The starting design was an antibody Fv modelled against an IraD/Gp25-like domain-containing protein from the Terrabacteria group, with both chains at the interface.

Target: MLQVFLSINNNEEIIQLPVPPEEYEVPSPWKNEQIDGLTQTLNLIGTRGLQSIEITSFFPAEGHDYPFLQSREMWGMEYVDAIERWRERRYPIRVVIVDESNKRKNVNLAVTIDNFVHGIKKDGDIHYTLQMSEFPFVSTKKRS

Starting design: VH: QVQLQESGPGLVKPSQTLSLTCSFSGFSLDKPAMGVGWIRQPSGKGLEWLAYINYKDFKSYNPSLKSRLTISKDTSKNQVSLKITSVTAADTAVYFCARLYQFKFDYWGQGTLVTVSS VL: DIQMTQSTSSLSASVGDRVTITCRASQRIIFNFAWYQQKPGKAVKLLIYYISFLKSGVPSRFSGSGSGTDYTLTISSLQQEDFATYFCQQHRNDIATFGQGTKLEIK

Predicted complex (target, then binder):
Amino acid sequence: MLQVFLSINNNEEIIQLPVPPEEYEVPSPWKNEQIDGLTQTLNLIGTRGLQSIEITSFFPAEGHDYPFLQSREMWGMEYVDAIERWRERRYPIRVVIVDESNKRKNVNLAVTIDNFVHGIKKDGDIHYTLQMSEFPFVSTKKRS
Amino acid sequence: QVQLQESGPGLVKPSQTLSLTCSFSGFSLDKPAMGVGWIRQPSGKGLEWLAYINYKDFKSYNPSLKSRLTISKDTSKNQVSLKITSVTAADTAVYFCARLYQFKFDYWGQGTLVTVSS
Amino acid sequence: DIQMTQSTSSLSASVGDRVTITCRASQRIIFNFAWYQQKPGKAVKLLIYYISFLKSGVPSRFSGSGSGTDYTLTISSLQQEDFATYFCQQHRNDIATFGQGTKLEIK
């Protein structure tokens, strides 16, 4: 069973997603460059690109107290309002994904929220997609 | 500034119902994620969580005591109440209320002693 | 339900000592883990939340760490006012559970 936590500013605030996604992927591209050589195309090994995570799930509306909920701290649009308030701060957030079965490695990644799509379904639940990209903290050393 | 204070009967006879009230200030139970919980401590023993209630009237109870516990709130009065039915000497303890916010009890009352005795 | 175990019920130490108090959970905990301090005749105080975050006003000699099932509270240089009982606590699936407590006494 997955558990997903979002936090901002060294855990100043934490949101546990009330319904974890059924699955997730962590694309991890590498920024290679292809150039034309004399007899064939060459593939120059570059640097590691940014990882990304997309989460698709829903926030239950008030009164929709499903037995599988992992958090009852907030309901429906209250989650959306909190996440949008975080985005207005222009701060990276942290995403933590833990698989209690230990079948998958834990995710613990500083990210930016690149896109947050949400809409209300007929029953009132808020369905959303949260698209996030790795935010690496840049060292100011090692330039000699 | 957040403050909580417990009030209760001091002495209760066995088999009766124990009623406790938590009065608080510096926050409101109409804000998202706000809650209040009850914790007790028998003399010389550890802390035992009893129940909490949140701003949307969601209630959670210690499973071992659930059949005897009732938590309720009056948001307009900034009060949370707890009832414990069919008390015995094992219910003698100091009773605390505390604010539950973002999965932690961040502010506590000073506690009130309740003794169950004939 | 998650059980919280503080295997040491009492610890003796002197002012200036480095003290470590341990807590073990029966299941993995991510962030919803806290430490509390209780002194006789005083309100219980939150010391550390989310494993390692100090509550405002808590001295920097207190630190928390841990992951998975094993957690520690460390006092780097014990002061006279630190003699108290310390409780760990978790919150998962709407249930809160405290450890049994570790009483820190003057040696």

Numbering runs sequentially along each chain, with no antibody scheme. The heavy chain sat mainly over the target's charged Glu62, Arg72, Glu73 and Glu78. The light chain covered the target's hydrophobic strand residues Phe5, Ile14, Val96 and Val98, and the loop at Asn10 and Asn11. All structures and effects here were computed predictions, and none was measured.

## Design 1: heavy 54 and 55

Heavy N54Y replaced an asparagine hydrogen-bonded to the backbone of target Arg72, and heavy Y55G a tyrosine that touched and hydrogen-bonded to target Glu78. The variant was one to drop, predicted to bind far worse than the start. It could not be placed reliably, but losing those hydrogen bonds was a plausible cause.

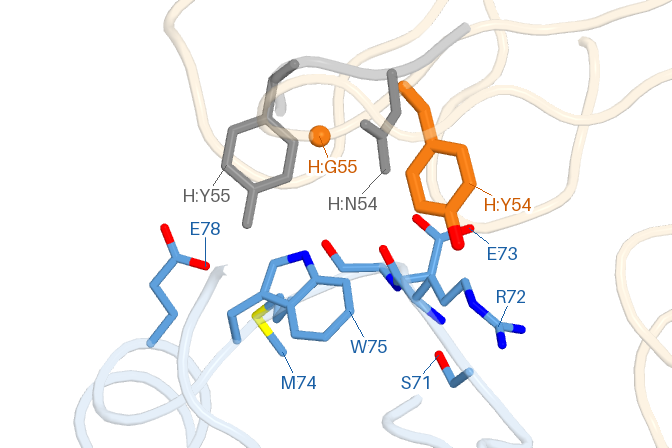
Heavy N54Y and Y55G overlaid on the earlier pose, with old side chains gray, new ones orange, and target residues, including Arg72 and Glu78, blue. These views use one predicted model apiece and draw its polar contacts as dashes; the discussion ignores those that don't recur across predictions.

## Design 2: heavy 58, light 31

Heavy Phe58 lay against target Arg72, and light Phe31 against target Phe5, Ile14 and Val96. When it came to heavy F58L with light F31L, predicted binding stayed about where it was, so the start remained the running best. The leucines kept those partners except Ile14, and light Asn32 gained a hydrogen bond to target Gln16. Neither ring seemed essential.

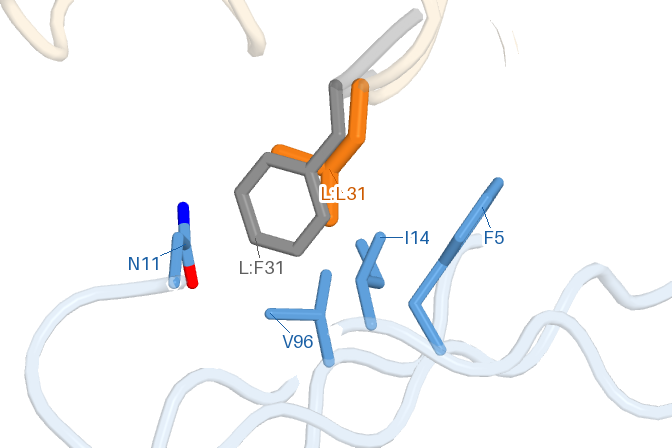
Light F31L beside target Phe5, Ile14 and Val96.

## Design 3: light 30

Light I30S removed an isoleucine resting on target Phe5 and Val98. Checked in silico, it looked like a wash and was not kept. Serine only grazed target Gln3, but new contacts elsewhere, including a hydrogen bond from light Tyr49 to the backbone of target Asn11, may have compensated.

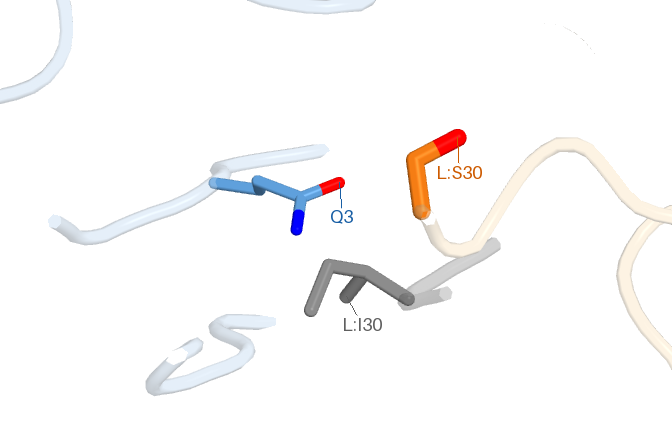
Light I30S near target Gln3, with the old binder overlaid on the new pose.

## Design 4: heavy 32, light 92

Heavy Pro32 touched target Glu78, and light Arg92 formed a salt bridge with target Glu100. Where heavy P32Y and light R92Y were made, predicted affinity slipped. No dependable pose emerged. The lost charge pair or the replacement of a compact, rigid proline could have been responsible.

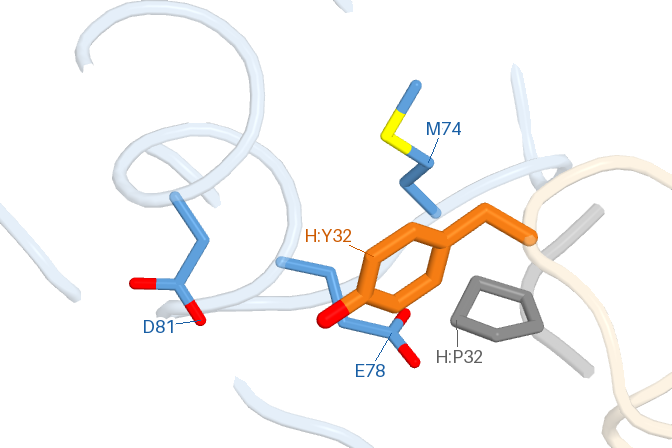
Heavy P32Y with target Met74, Glu78 and Asp81.

## Design 5: light 32

Light Asn32 only brushed target Phe5 and Gln16. For the light N32L variant, predicted binding improved, making it the running best. Leucine settled against Phe5, although light Phe31 lost contact with target Val96. A nonpolar side chain probably suited the aromatic neighbour better than an amide, which is costly to pull out of water.

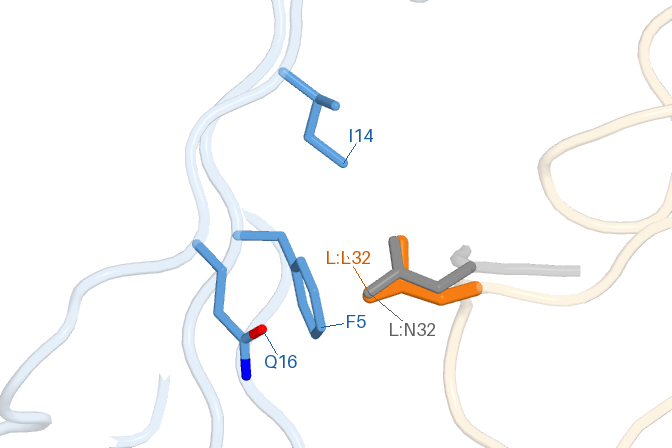
Light N32L among target Phe5, Ile14 and Gln16.

## Design 6: heavy 58, light 94

Heavy F58W and light D94W changed residues flanking target Arg72, with which the aspartate formed a salt bridge. Taken as a pair, they were predicted to bind less tightly than the running best. Both tryptophans touched Arg72, and light Trp94 also reached target Gln70 and Ser71. That packing apparently could not repay the lost salt bridge and lost contacts with target Trp75 and Asn10.

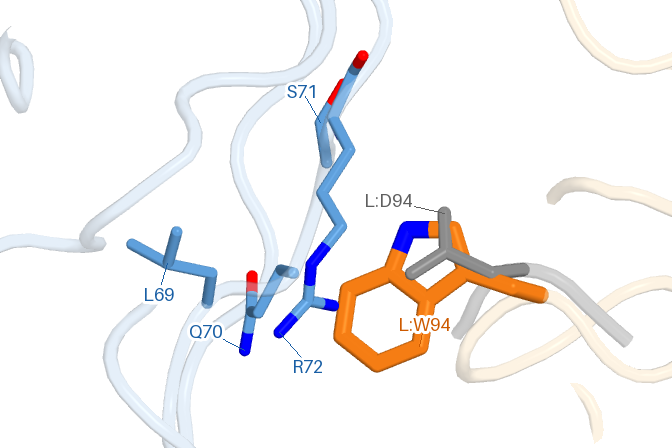
Light D94W alongside target Gln70, Ser71 and Arg72.

## Design 7: heavy 103, light 28

Heavy F103G removed a ring touching target Ile14, Gln16 and Glu73, while light R28D replaced an arginine hydrogen-bonded to target Asn102 and the Asp99 backbone. This variant was dropped, with far worse predicted binding. Light Asp28 found a salt bridge with target Lys103, but heavy Gly103 hardly reached Glu73. The missing ring was a likely cost, though neither substitution was tested alone.

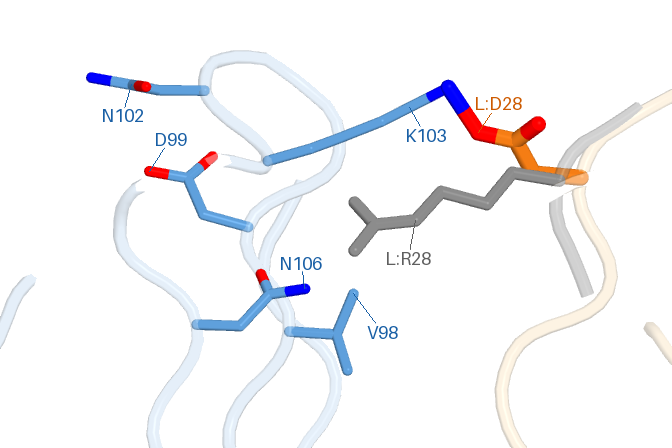
Light R28D near target Asp99, Asn102 and Lys103.

## Design 8: light 30 and 31

Light Ile30 contacted target Gln3, Phe5 and Val98, and light Phe31 contacted target Phe5 and Ile14. With light I30S plus F31P, modelled binding got better, and both were carried forward. Each new residue touched Phe5, and proline took over Val98. Since I30S had been neutral alone, albeit before N32L, proline may have supplied the gain, perhaps by stiffening the loop.

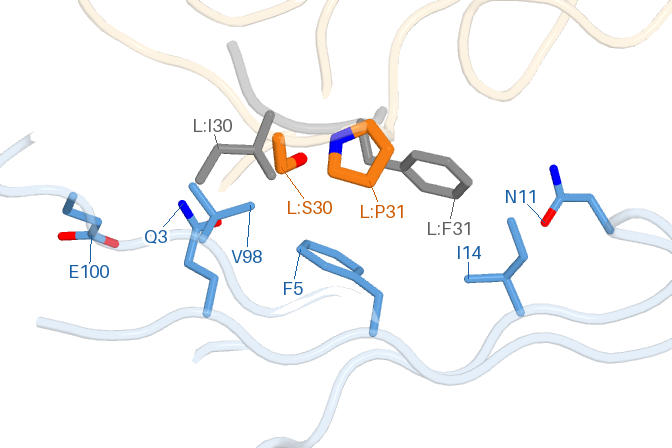
Light I30S and F31P with target Gln3, Phe5, Ile14 and Val98.

## Design 9: heavy 56 and 102

Heavy Lys56 formed a salt bridge with target Glu62 and leaned on Trp75. Heavy Gln102 touched target Glu13 and hydrogen-bonded to the Ile14 backbone. Checked in silico, heavy K56N with Q102N looked like a major downgrade. The pose was uncertain, but both side chains lost reach and one lost its charge, plausibly breaking those interactions.

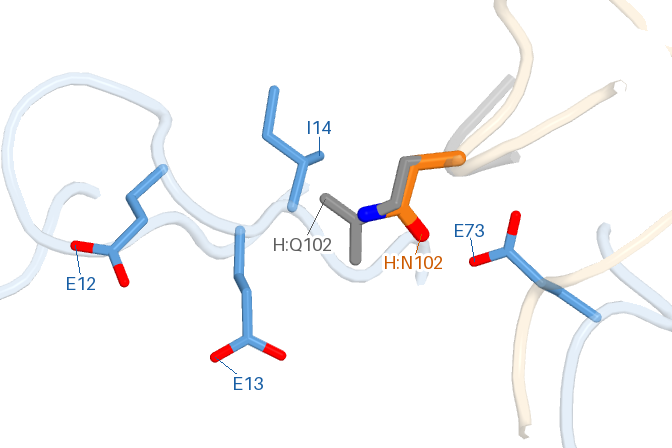
Heavy Q102N overlaid on the earlier pose, near target Glu13 and Ile14.

## Design 10: heavy 55 and 58

Heavy Tyr55 hydrogen-bonded to and lay against target Glu78, while heavy Phe58 touched target Arg72. With heavy Y55R and F58N in place, computed affinity fell. Arginine formed a salt bridge with Glu78 and asparagine still met Arg72, suggesting that a new charge pair did not make up for the lost aromatic surfaces.

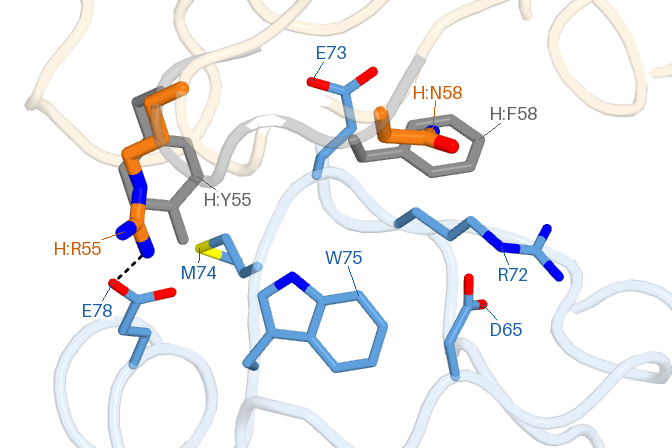
Heavy Y55R and F58N beside target Arg72 and Glu78.

## Design 11: light 49

Light Tyr49, a framework residue, made only glancing contact with target Asn11. For light Y49W, predicted binding persisted essentially unchanged, and tyrosine stayed. Tryptophan spread over target Asn11 and Ile14, and the contacts did not explain why this brought no benefit.

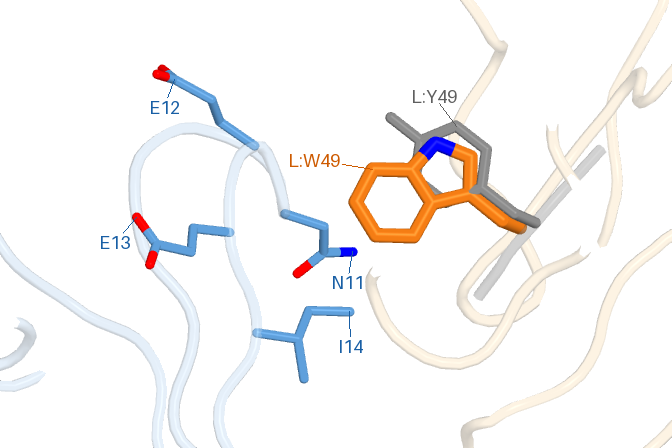
Light Y49W next to target Asn11 and Ile14.

## Design 12: heavy 32 and 58

Heavy P32N replaced the proline on target Met74 and Glu78, and heavy F58E the ring on target Arg72. Taken together, they were expected to bind far less tightly than the running best. The pose changed, leaving heavy Asn32 skimming target Thr140 and Lys141, and heavy Glu58 without a consistent partner. Nonpolar packing may have mattered more here than offering Arg72 an opposite charge.

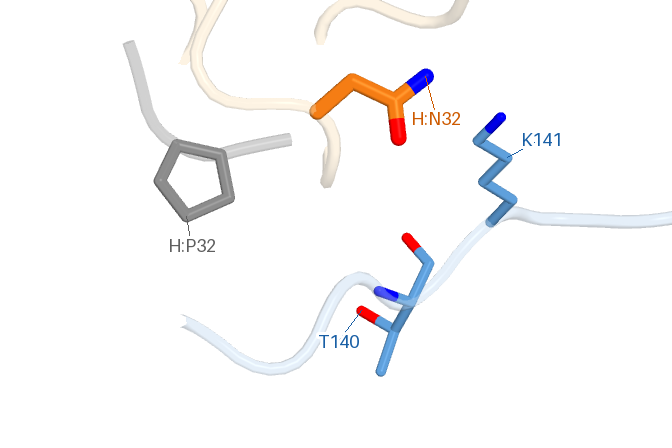
Heavy P32N near target Thr140 and Lys141, with the old binder overlaid on the new pose.

## Design 13: heavy 33, light 53

Heavy Ala33 touched target Glu73 and shared a backbone hydrogen bond with it, while light Phe53 rested on target Asn10 and Asn11. The heavy A33G, light F53N variant was a keeper, predicted to bind better, and became the running best. Glycine preserved the backbone bond, and asparagine hydrogen-bonded to Asn10 and Asn11. An amide plausibly suited that polar loop better, though glycine may have contributed too.

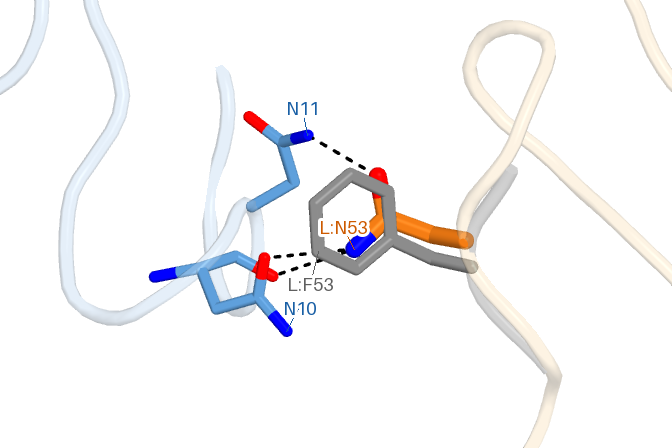
Light F53N with target Asn10 and Asn11.

## Design 14: light 31 and 32

Light Pro31 touched target Phe5 and Val98, and light Leu32 also met Phe5. When it came to light P31I with L32F, predicted binding got worse. Phenylalanine reached target Phe5, Ile14 and Gln16, but isoleucine held only Phe5, and packing against target Asn102 and Arg72 diminished elsewhere. Extra bulk or a less constrained loop may have disturbed the fit.

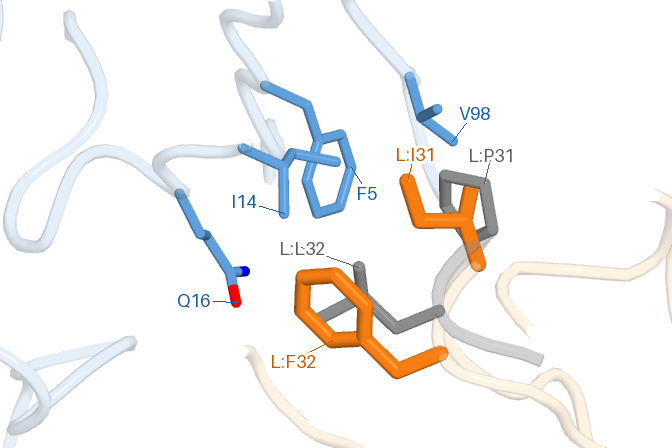
Light P31I and L32F among target Phe5, Ile14, Gln16 and Val98.

## Design 15: heavy 28 and 33

Heavy Ser28 had no lasting target contact, and heavy Gly33 made the backbone bond to target Glu73. In silico, heavy S28P with G33S looked like a wash, and neither was kept. Proline stayed clear of the target, while serine retained the bond and added packing on Glu73. A backbone interaction could explain why different small residues fitted there.

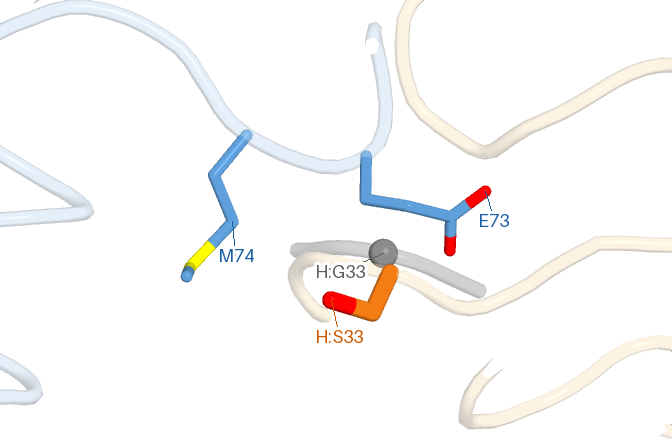
Heavy G33S beside target Glu73 and Met74.

## Design 16: light 28 and 50

Light Arg28 lay against target Asn102, and light Tyr50 against target Asn11 and Ile14. Where light R28M and Y50L were made, modelled affinity slipped. Both kept their partners, and contacts with target Glu12 appeared elsewhere. However, light Asn53 lost a hydrogen bond to target Asn10 and heavy Lys56 left target Trp75, which may have outweighed the gains.

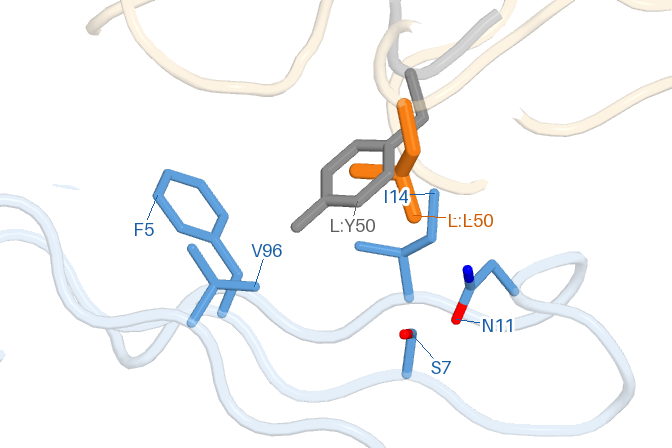
Light Y50L near target Phe5, Asn11 and Ile14.

## Design 17: heavy 55 and 102

Heavy Tyr55 hydrogen-bonded to target Glu78, and heavy Gln102 to the backbone of target Ile14 while touching Glu13. For heavy Y55W with Q102D, predicted binding deteriorated sharply, and no trustworthy pose was found. Possible causes were the lost tyrosine hydroxyl and a shorter, negative side chain beside the target's glutamates.

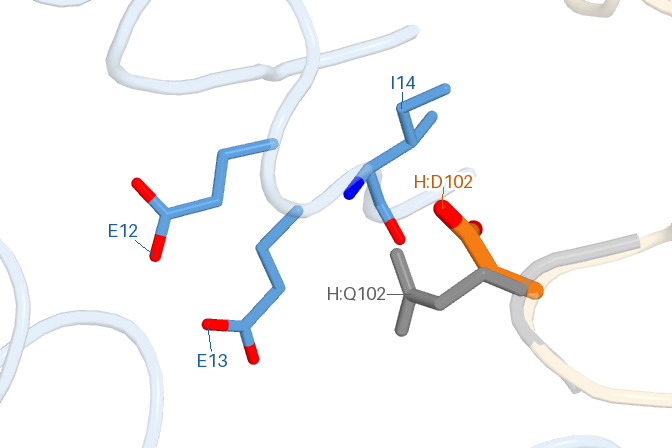
Heavy Q102D overlaid on the earlier pose, with target Glu12, Glu13 and Ile14.

## What the predictions favored

Design 13 was the overall best, with a confidently modelled interface and far better predicted binding than the start. It carried heavy A33G and light I30S, F31P, N32L and F53N.

Final design: VH: QVQLQESGPGLVKPSQTLSLTCSFSGFSLDKPGMGVGWIRQPSGKGLEWLAYINYKDFKSYNPSLKSRLTISKDTSKNQVSLKITSVTAADTAVYFCARLYQFKFDYWGQGTLVTVSS VL: DIQMTQSTSSLSASVGDRVTITCRASQRISPLFAWYQQKPGKAVKLLIYYISNLKSGVPSRFSGSGSGTDYTLTISSLQQEDFATYFCQQHRNDIATFGQGTKLEIK

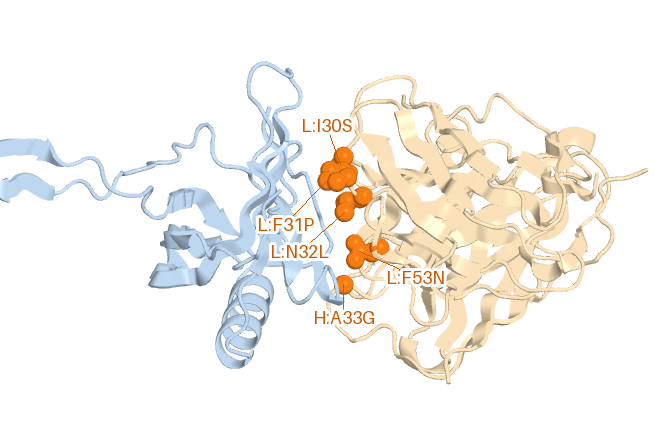
The whole final complex, with the target pale blue, the binder pale orange, and side chains that differ from the start as orange spheres.

On the light chain, the predictions favored compact nonpolar residues against target Phe5 and Val98. Light Leu32 had the cleanest evidence, while light Pro31 arrived together with Ser30. The target's Asn10 and Asn11 appeared to prefer hydrogen-bonding partners such as light Asn53, with light Tyr50 alongside. Light Arg92 and Asp94 supplied opposite charges for target Glu100 and Arg72, respectively.

On the heavy chain, they favored keeping Pro32 and Tyr55 against target Glu78, Lys56 by target Glu62, and the Phe103 ring over target Ile14 and Glu73. Hydrogen bonds to the target's backbone came from heavy Asn54, Gln102 and a small residue at 33. Phenylalanine or leucine served at heavy 58, against target Arg72. These preferences came from paired substitutions, so individual contributions remained uncertain.

The predictions disfavored designs that stripped interface rings down to glycine, traded salt bridges for aromatic bulk, or put acids at heavy 58 or 102. Added contact alone was a poor guide, since larger side chains repeatedly touched more of the target without improving predicted binding.